Biochemist: Which surface of the target does this antibody Fv cover?

Structural biologist: It covers several strands and neighbouring loops of a DUF3850 domain-containing protein from Bacteroides, along with the C-terminus. The structures and binding effects here are model predictions, and experiments might show something different.

Biochemist: The target sequence is: MKHLIEVMFADAIPNFKLTITNIVMNHELKTWPPYYQAIIDGKKRFEIRKNDRCFSVGDVLRLREYDPIKEYDPITEKYTGRYCYVRVDYVLSDFLALEEDYVAMSITLIN

The starting design is: VH: QVQLQQWGAGLLKPSETLSLTCGVYGESVIGGVWSWVRQPPGKRLEWIGEIVAIPAYHYHPSLKSRVTISLDMSKNQFSLNLTSVTAADTAVYFCARVDHRRYSTLSPWGQGTLVTVSS VL: DIQMTQSPSFVSASVGDRVTITCRASQGIRRSLAWYQQKPGKAPKLVIYAADKLESGVPSRFSGSGSGTEFTLTISSLQPEDFATYYCQHSNDYRSFGQGTKLEIK

Here is the predicted structure of the unmutated complex.
Amino acid sequence: MKHLIEVMFADAIPNFKLTITNIVMNHELKTWPPYYQAIIDGKKRFEIRKNDRCFSVGDVLRLREYDPIKEYDPITEKYTGRYCYVRVDYVLSDFLALEEDYVAMSITLIN
Amino acid sequence: QVQLQQWGAGLLKPSETLSLTCGVYGESVIGGVWSWVRQPPGKRLEWIGEIVAIPAYHYHPSLKSRVTISLDMSKNQFSLNLTSVTAADTAVYFCARVDHRRYSTLSPWGQGTLVTVSS
Amino acid sequence: DIQMTQSPSFVSASVGDRVTITCRASQGIRRSLAWYQQKPGKAPKLVIYAADKLESGVPSRFSGSGSGTEFTLTISSLQPEDFATYYCQHSNDYRSFGQGTKLEIK
């Protein structure tokens, strides 16, 4: 735990600055209502996603609440209208317990 | 308690660039989501856009080609630039804090700055 | 875009009256509706969020209700400081405000 926290802290600070100076990445992700609510409540502080967007430490994710049960609306589709921003603080990739092409990310709500 | 104070030039000629700054007190600008809103005389409020630290931004589509919102972390401020202004850009401009836990509502607000673009 | 329509545009009322203002969304927005109070020359002030939740420091005579497409703001016993313009607002990707309801003293 202490070693992981130190690694995450060190990576976040230096990579955070480098991300600012190089590329601003605003990834939009669909988030199912129970998971969205858990993030807003401060209970869910991670995301596990297929790495189809090259997620990096320092990235900002725009999480849009998306309800697949909601009846389709051609203007809003299945989005409920709620959204929030989270910062990626750490990315775990190439881990045996994760399916290939998936990453686990620690996130902090920006509110 | 977060407080917002804004400043900038209030009288512009057509084609000039509107430039407003909002100072953030009681909270780090890094930890929040910051917005600009305008209100043309006698008309409804119009949301312009928002910015979050490590600048990720989200602008209203009708304005995005002319809008830049930026952060100054050293001064704990954020700013609005709107290029190529016309008389249609005459409005009171407000900065505001976004709270996504409160369904993306705006609170608190800056005191407002009247920007008049001469015809 | 989701358009917000308020009614009435204008209310003339006396101190002590009960006042109700309506806001309609062109599409369902669930409970993502806020009400703001704005006095002349001042910034708007948040009154209600999430359709019916009272913002801290706002008097309990203010209440909100509704979901989906139709919402109301009610002031149960109007006070002199409540004369202002009221705006509803939603946020779905962008933000849209209603045209406002001006509440004036009779």
């Amino acid at each position: 735990m202490k070693h992981l926290i130190e690694v995450m802290f060190a990576d976040a600070i230096p990579n955070f600055k480098l991300t600012i100076t190089n590329i601003v990445m605003n990834h939009e992700l669909k988030t199912w209502p129970p998971y969205y609510q858990a993030i807003i409540d401060g209970k869910k502080r991670f995301e596990i996603r297929k790495n189809d967007r090259c997620f990096s430490v320092g990235d900002v994710l725009r999480l849009r609440e998306y309800d697949p049960i909601k009846e389709y609306d051609p203007i809003t589709e299945k989005y409920t209208g709620r959204y929030c921003y989270v910062r990626v603080d750490y990315v775990l990739s190439d881990f045996l317990a994760l399916e290939e092409d998936y990453v686990a990310m620690s996130i902090t709500l920006i509110n | 308690q977060v407080q917002l104070q804004q400043w900038g030039a209030g009288l512009l000629k057509p084609s000039e660039t509107l430039s407003l700054t909002c100072g953030v007190y009681g909270e780090s600008v890094i930890g929040g989501v910051w917005s600009w809103v305008r209100q043309p005389p006698g008309k409804r409020l119009e949301w312009i856009g928002e910015i979050v630290a490590i600048p990720a931004y989200h602008y209203h589509p009708s304005l995005k080609s002319r809008v830049t919102i930026s952060l100054d972390m050293s001064k704990n401020q954020f700013s609005l630039n709107l290029t190529s202004v016309t008389a249609a850009d005459t409005a009171v401009y407000f900065c505001a804090r976004v709270d996504h836990r409160r369904y993306s509502t705006l609170s608190p607000w800056g005191q407002g700055t009247l920007v008049t673009v001469s015809s | 875009d989701i358009q917000m329509t308020q009614s009435p545009s204008f209310v003339s009322a006396s101190v002590g009256d009960r006042v109700t203002i309506t806001c309609r969304a062109s599409q369902g927005i669930r409970r993502s509706l806020a009400w703001y109070q704005q006095k002349p020359g001042k910034a708007p002030k948040l009154v209600i969020y999430a359709a019916d939740k009272l913002e801290s420091g706002v008097p309990s005579r203010f209440s909100g209700s509704g979901s989906g497409t139709e919402f109301t703001l009610t002031i149960s016993s109007l006070q002199p400081e409540d004369f202002a313009t009221y705006y509803c607002q939603h946020s779905n990707d962008y933000r849209s405000f209603g045209q406002g309801t001006k509440l004036e003293i009779k």

Numbering is sequential along each chain. Binder residues are called heavy or light, and all others are the target's. What does heavy G31->N do? This CDR-H1 glycine grazes I110 and N111.

Structural biologist: Computed binding goes up, making this the current lead. The asparagine also only grazes them, so contacts don't explain the gain.

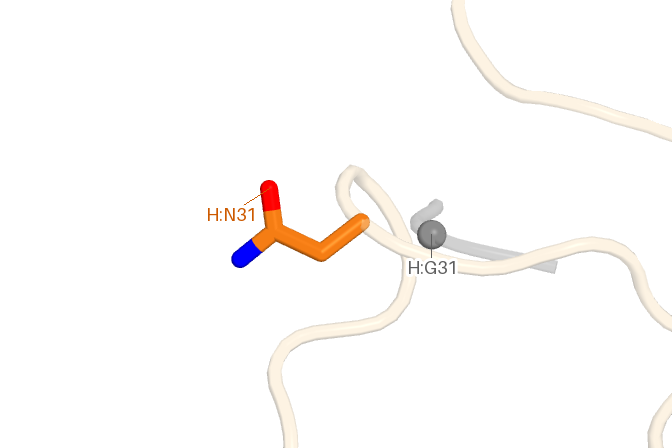
Heavy G31->N, with no target residue near enough to draw; close-ups show old side chains gray, new ones orange and target residues blue. Only one of the repeated predictions is pictured each time, with dashes for its possible hydrogen bonds; some don't hold up in repeat predictions, and the text doesn't count them.

Biochemist: And heavy E27->V, where the glutamate brushes N111?

Structural biologist: It ranks about level and isn't kept. Valine makes no lasting contact, the pose shifts, and heavy H58 stops packing against R62. The glutamate seems dispensable.

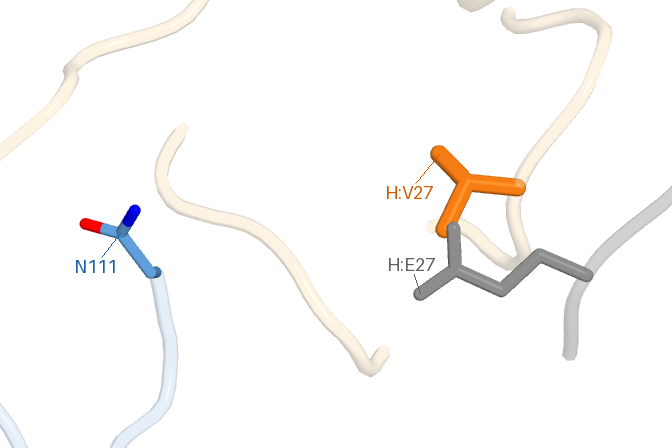
Heavy E27->V, shown with target N111.

Biochemist: What about heavy G32->K, at another glycine skimming I110 and N111?

Structural biologist: It comes out behind in the prediction. Lysine adds no firm contact, and despite gains elsewhere, heavy R97, D99 and H100 lose hydrogen bonds to N111. A long side chain may disturb the loops around the target's terminus.

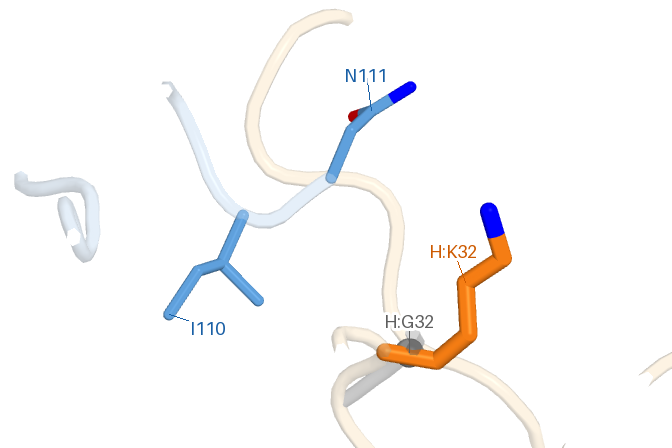
Heavy G32->K with target I110 and N111, the old binder overlaid on the new pose.

Biochemist: Next come heavy P55->G and light G28->L. The CDR-H2 proline rests on F16, while the CDR-L1 glycine has no stable contact.

Structural biologist: The pair is superior by the score and becomes the current lead. The new glycine just brushes V24 and N26, the leucine finds no steady partner, and light Q27 packs against I75. The loops may settle more comfortably, but neither substitution can be credited alone.

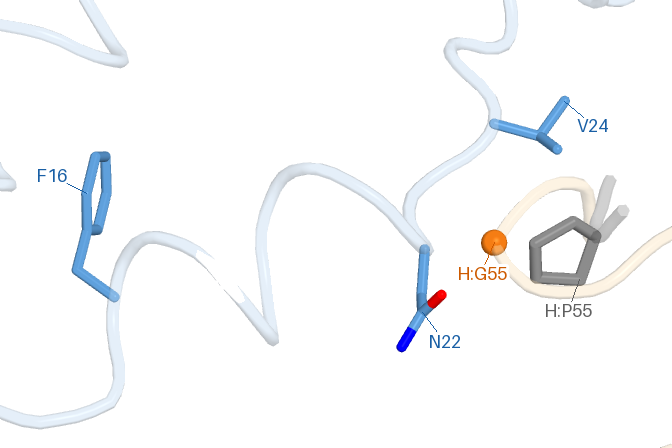
Heavy P55->G, shown with target F16, N22 and V24.

Biochemist: How does heavy R101->L fare? This CDR-H3 arginine hydrogen-bonds to I40's backbone, lies against I40, L109 and N111, and binds N111 through its own backbone.

Structural biologist: It is predicted to be tolerated, without displacing the current lead. Leucine loses those hydrogen bonds but still packs against I40 and N111, so nonpolar contact may suffice.

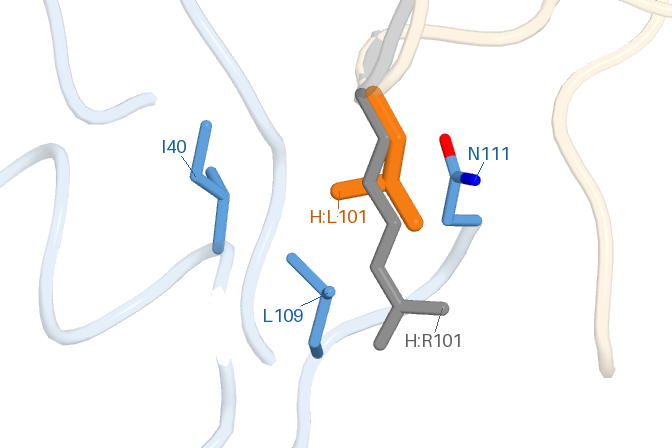
Heavy R101->L, shown with target I40, L109 and N111.

Biochemist: And heavy H100->D? The histidine lies across Y83, C84 and Y85, hydrogen-bonding to Y83's backbone and, through its own backbone, to N111.

Structural biologist: Computed binding goes down. Aspartate keeps only the C84 packing and the N111 bond. A short, charged group probably sits poorly against this aromatic stretch of strand.

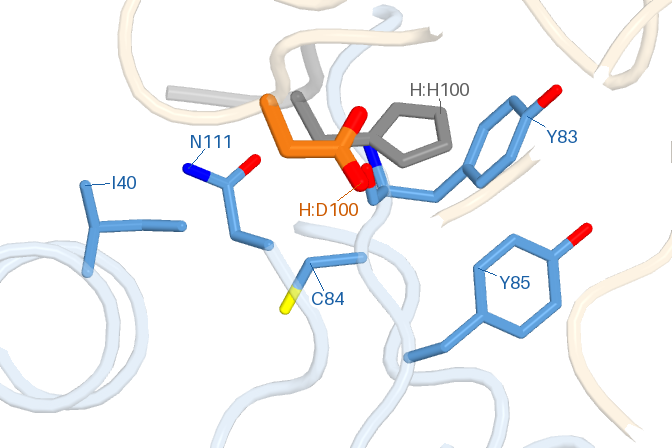
Heavy H100->D, shown with target Y83, C84, Y85 and N111.

Biochemist: What happens with light S32->R? The CDR-L1 serine lightly touches T80, G81 and R82.

Structural biologist: It ranks far lower. Arginine packs against all three and hydrogen-bonds to T80's backbone, but brings positive charge close to R82. Crowding, compounded by repulsion, probably outweighs the added contacts.

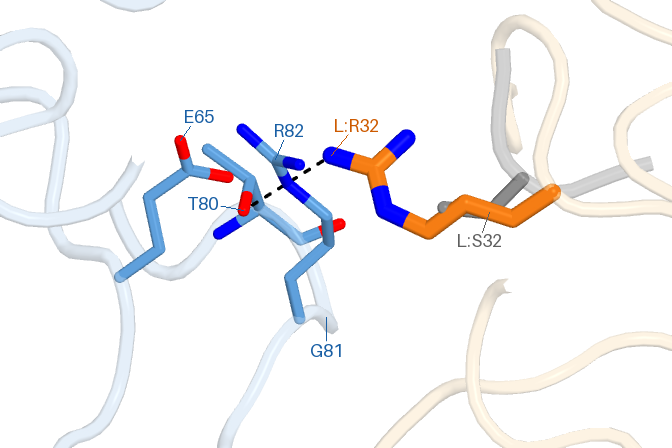
Light S32->R, shown with target T80, G81 and R82.

Biochemist: Then heavy E50->F, replacing a CDR-H2 glutamate that packs against and hydrogen-bonds to both Y83 and Y85?

Structural biologist: That is predicted to be damaging. Phenylalanine retains just the Y85 packing, and heavy V33, A56 and H58 lose contacts too. The tyrosine hydroxyls likely need an acceptor, which a phenyl ring cannot replace.

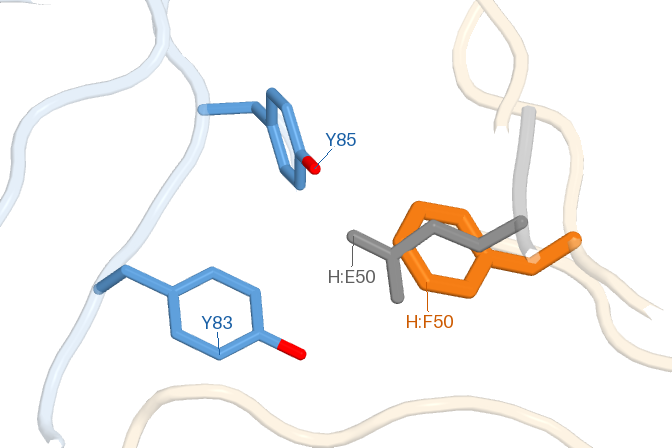
Heavy E50->F, shown with target Y83 and Y85.

Biochemist: Consider heavy H100->N with light D93->E. The histidine spans Y83 to Y85, and the CDR-L3 aspartate forms salt bridges with R62 and R64, near the like-charged E28.

Structural biologist: The prediction hardly moves, so the current lead stays. Glutamate keeps both bridges and gains a backbone bond with G81. Asparagine packs against Y83 and C84 but, like aspartate there, loses Y85 and the hydrogen bond to Y83. Neutrality or the retained Y83 packing may help, though the light substitution could mask a cost.

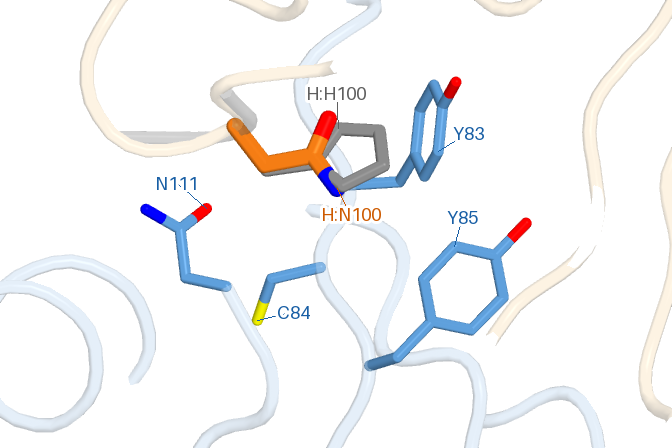
Heavy H100->N, shown with target Y83, C84, Y85 and N111.

Biochemist: What of light R30->Y? The arginine forms a salt bridge with D67 and rests on T80.

Structural biologist: This design comes out ahead in the prediction and is now the current lead. Tyrosine hydrogen-bonds to D67 and packs against K70 and T80. Heavy S104 gains a hydrogen bond to Y83's backbone, and light N92 one to R64. A neutral ring plausibly suits K70 better than another positive charge, while still satisfying D67.

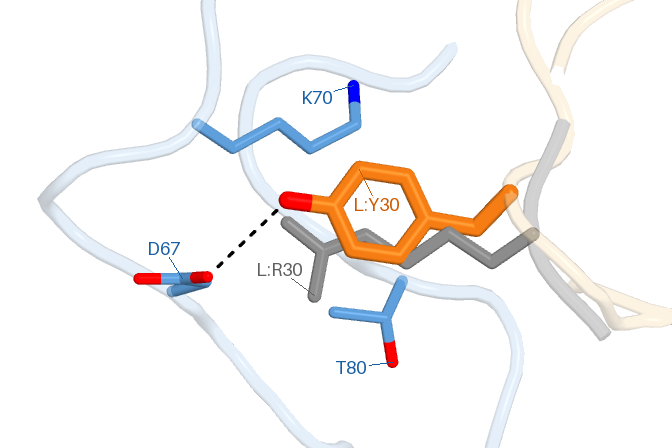
Light R30->Y, shown with target D67, K70 and T80.

Biochemist: And heavy R97->Y with light S32->Q? The arginine hydrogen-bonds to N111's backbone; the serine now does so to T80's and touches G81.

Structural biologist: Together they are inferior by the score. Both keep those bonds, with tyrosine packing against N111 and glutamine against R82 rather than G81. However, the pose shifts, and heavy R101 and S104 lose their bonds to the I40 and Y83 backbones. Either larger group could be responsible.

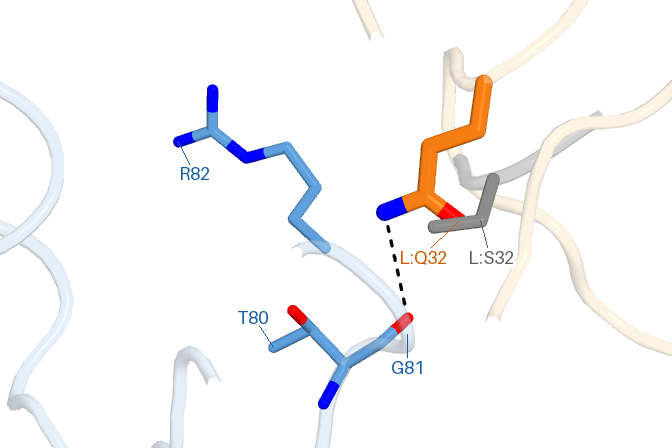
Light S32->Q, shown with target T80, G81 and R82.

Biochemist: How about heavy I54->V, where the CDR-H2 isoleucine skims V24?

Structural biologist: Computed binding is essentially unchanged, and isoleucine stays. Valine skims V24 too, so the missing methyl group apparently matters little.

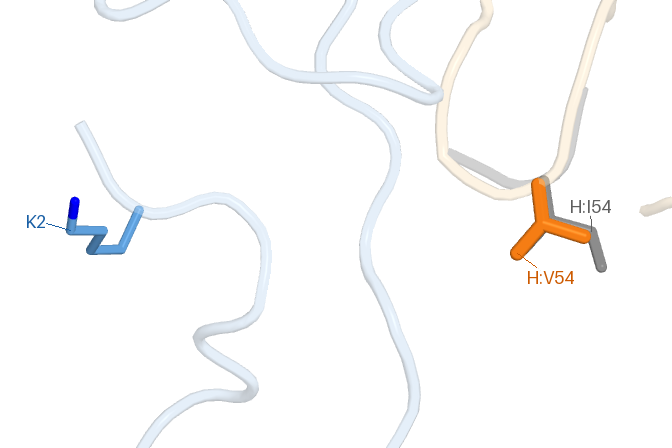
Heavy I54->V, shown with target K2.

Biochemist: Take light L28->Y with light N92->I. The leucine grazes T76; the asparagine hydrogen-bonds to R64 and sits against G81.

Structural biologist: This design ranks lower. Tyrosine reaches K70, and isoleucine packs against T80 and G81 but cannot hydrogen-bond to R64. Light D93's bridge to R62 also goes, as do the heavy D99 and H100 bonds to N111. Lost polar contacts may outweigh new ones, though the substitutions can't be separated.

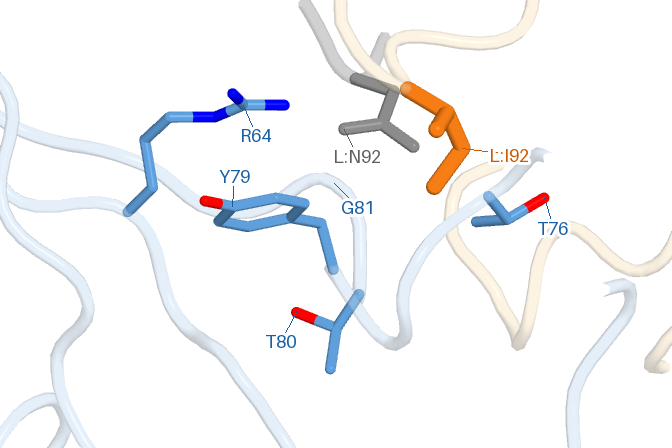
Light N92->I, shown with target R64, T76, Y79, T80 and G81.

Biochemist: What about heavy Y57->F with light S91->Y? The old residues only brush N26 and G81, respectively.

Structural biologist: They come out behind in the prediction. The replacements brush the same residues, leaving no explanation in the contacts.

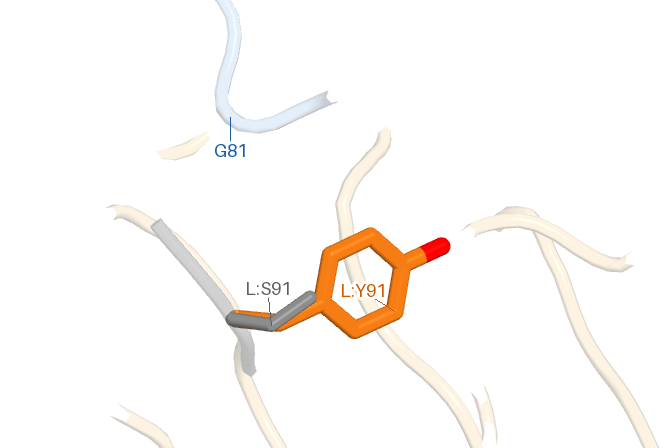
Light S91->Y, shown with target G81.

Biochemist: And heavy G55->F with light S32->L? The glycine grazes V24, and the serine bonds to T80's backbone beside G81.

Structural biologist: Computed binding goes down sharply. Phenylalanine packs against V24 and leucine against G81 and R82, but the T80 bond disappears, along with heavy S104's hold on Y83 and light Q27's on I75. Every design enlarging light S32 falls behind, suggesting limited room, although the phenylalanine may contribute here.

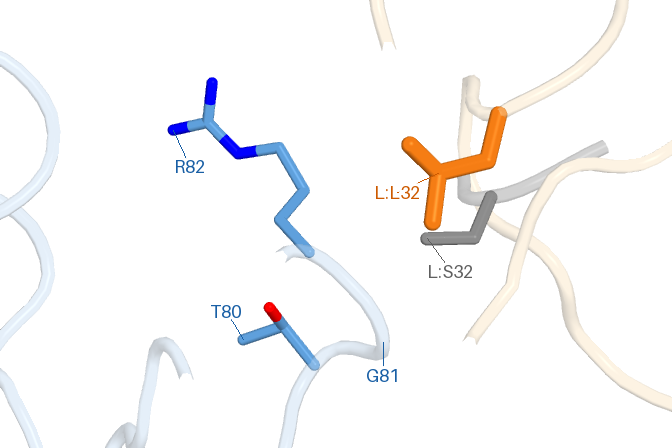
Light S32->L, shown with target T80, G81 and R82.

Biochemist: Which design is best overall?

Structural biologist: The one carrying heavy G31->N, heavy P55->G, light G28->L and light R30->Y. It ranks far higher than the start, and its interface is predicted with confidence.

Its sequence is: VH: QVQLQQWGAGLLKPSETLSLTCGVYGESVINGVWSWVRQPPGKRLEWIGEIVAIGAYHYHPSLKSRVTISLDMSKNQFSLNLTSVTAADTAVYFCARVDHRRYSTLSPWGQGTLVTVSS VL: DIQMTQSPSFVSASVGDRVTITCRASQLIYRSLAWYQQKPGKAPKLVIYAADKLESGVPSRFSGSGSGTEFTLTISSLQPEDFATYYCQHSNDYRSFGQGTKLEIK

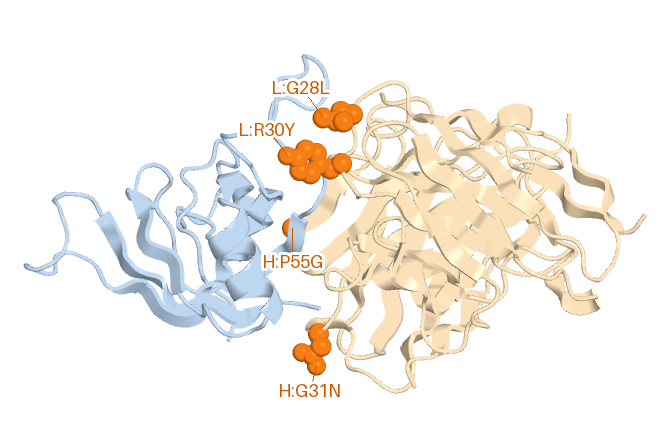
The final complex, with the target pale blue, the binder pale orange and side chains differing from the start as orange spheres.

Biochemist: So what does this target want from a binder?

Structural biologist: The predictions favor an acceptor at heavy E50 for Y83 and Y85, with a neutral polar residue like heavy H100 along that strand. They favor hydrogen bonds to N111 from heavy R97, D99 and H100, with glycine kept at heavy 32. On the light chain, they favor tyrosine at 30 for D67 and K70, a small serine at 32, an acid at 93 facing R62 and R64, and probably a polar residue at 92. Heavy 27, 54 and 101 appear more forgiving. They argue against a phenyl ring at heavy 50, aspartate at heavy 100, and bulk at light 32, especially with positive charge beside R82.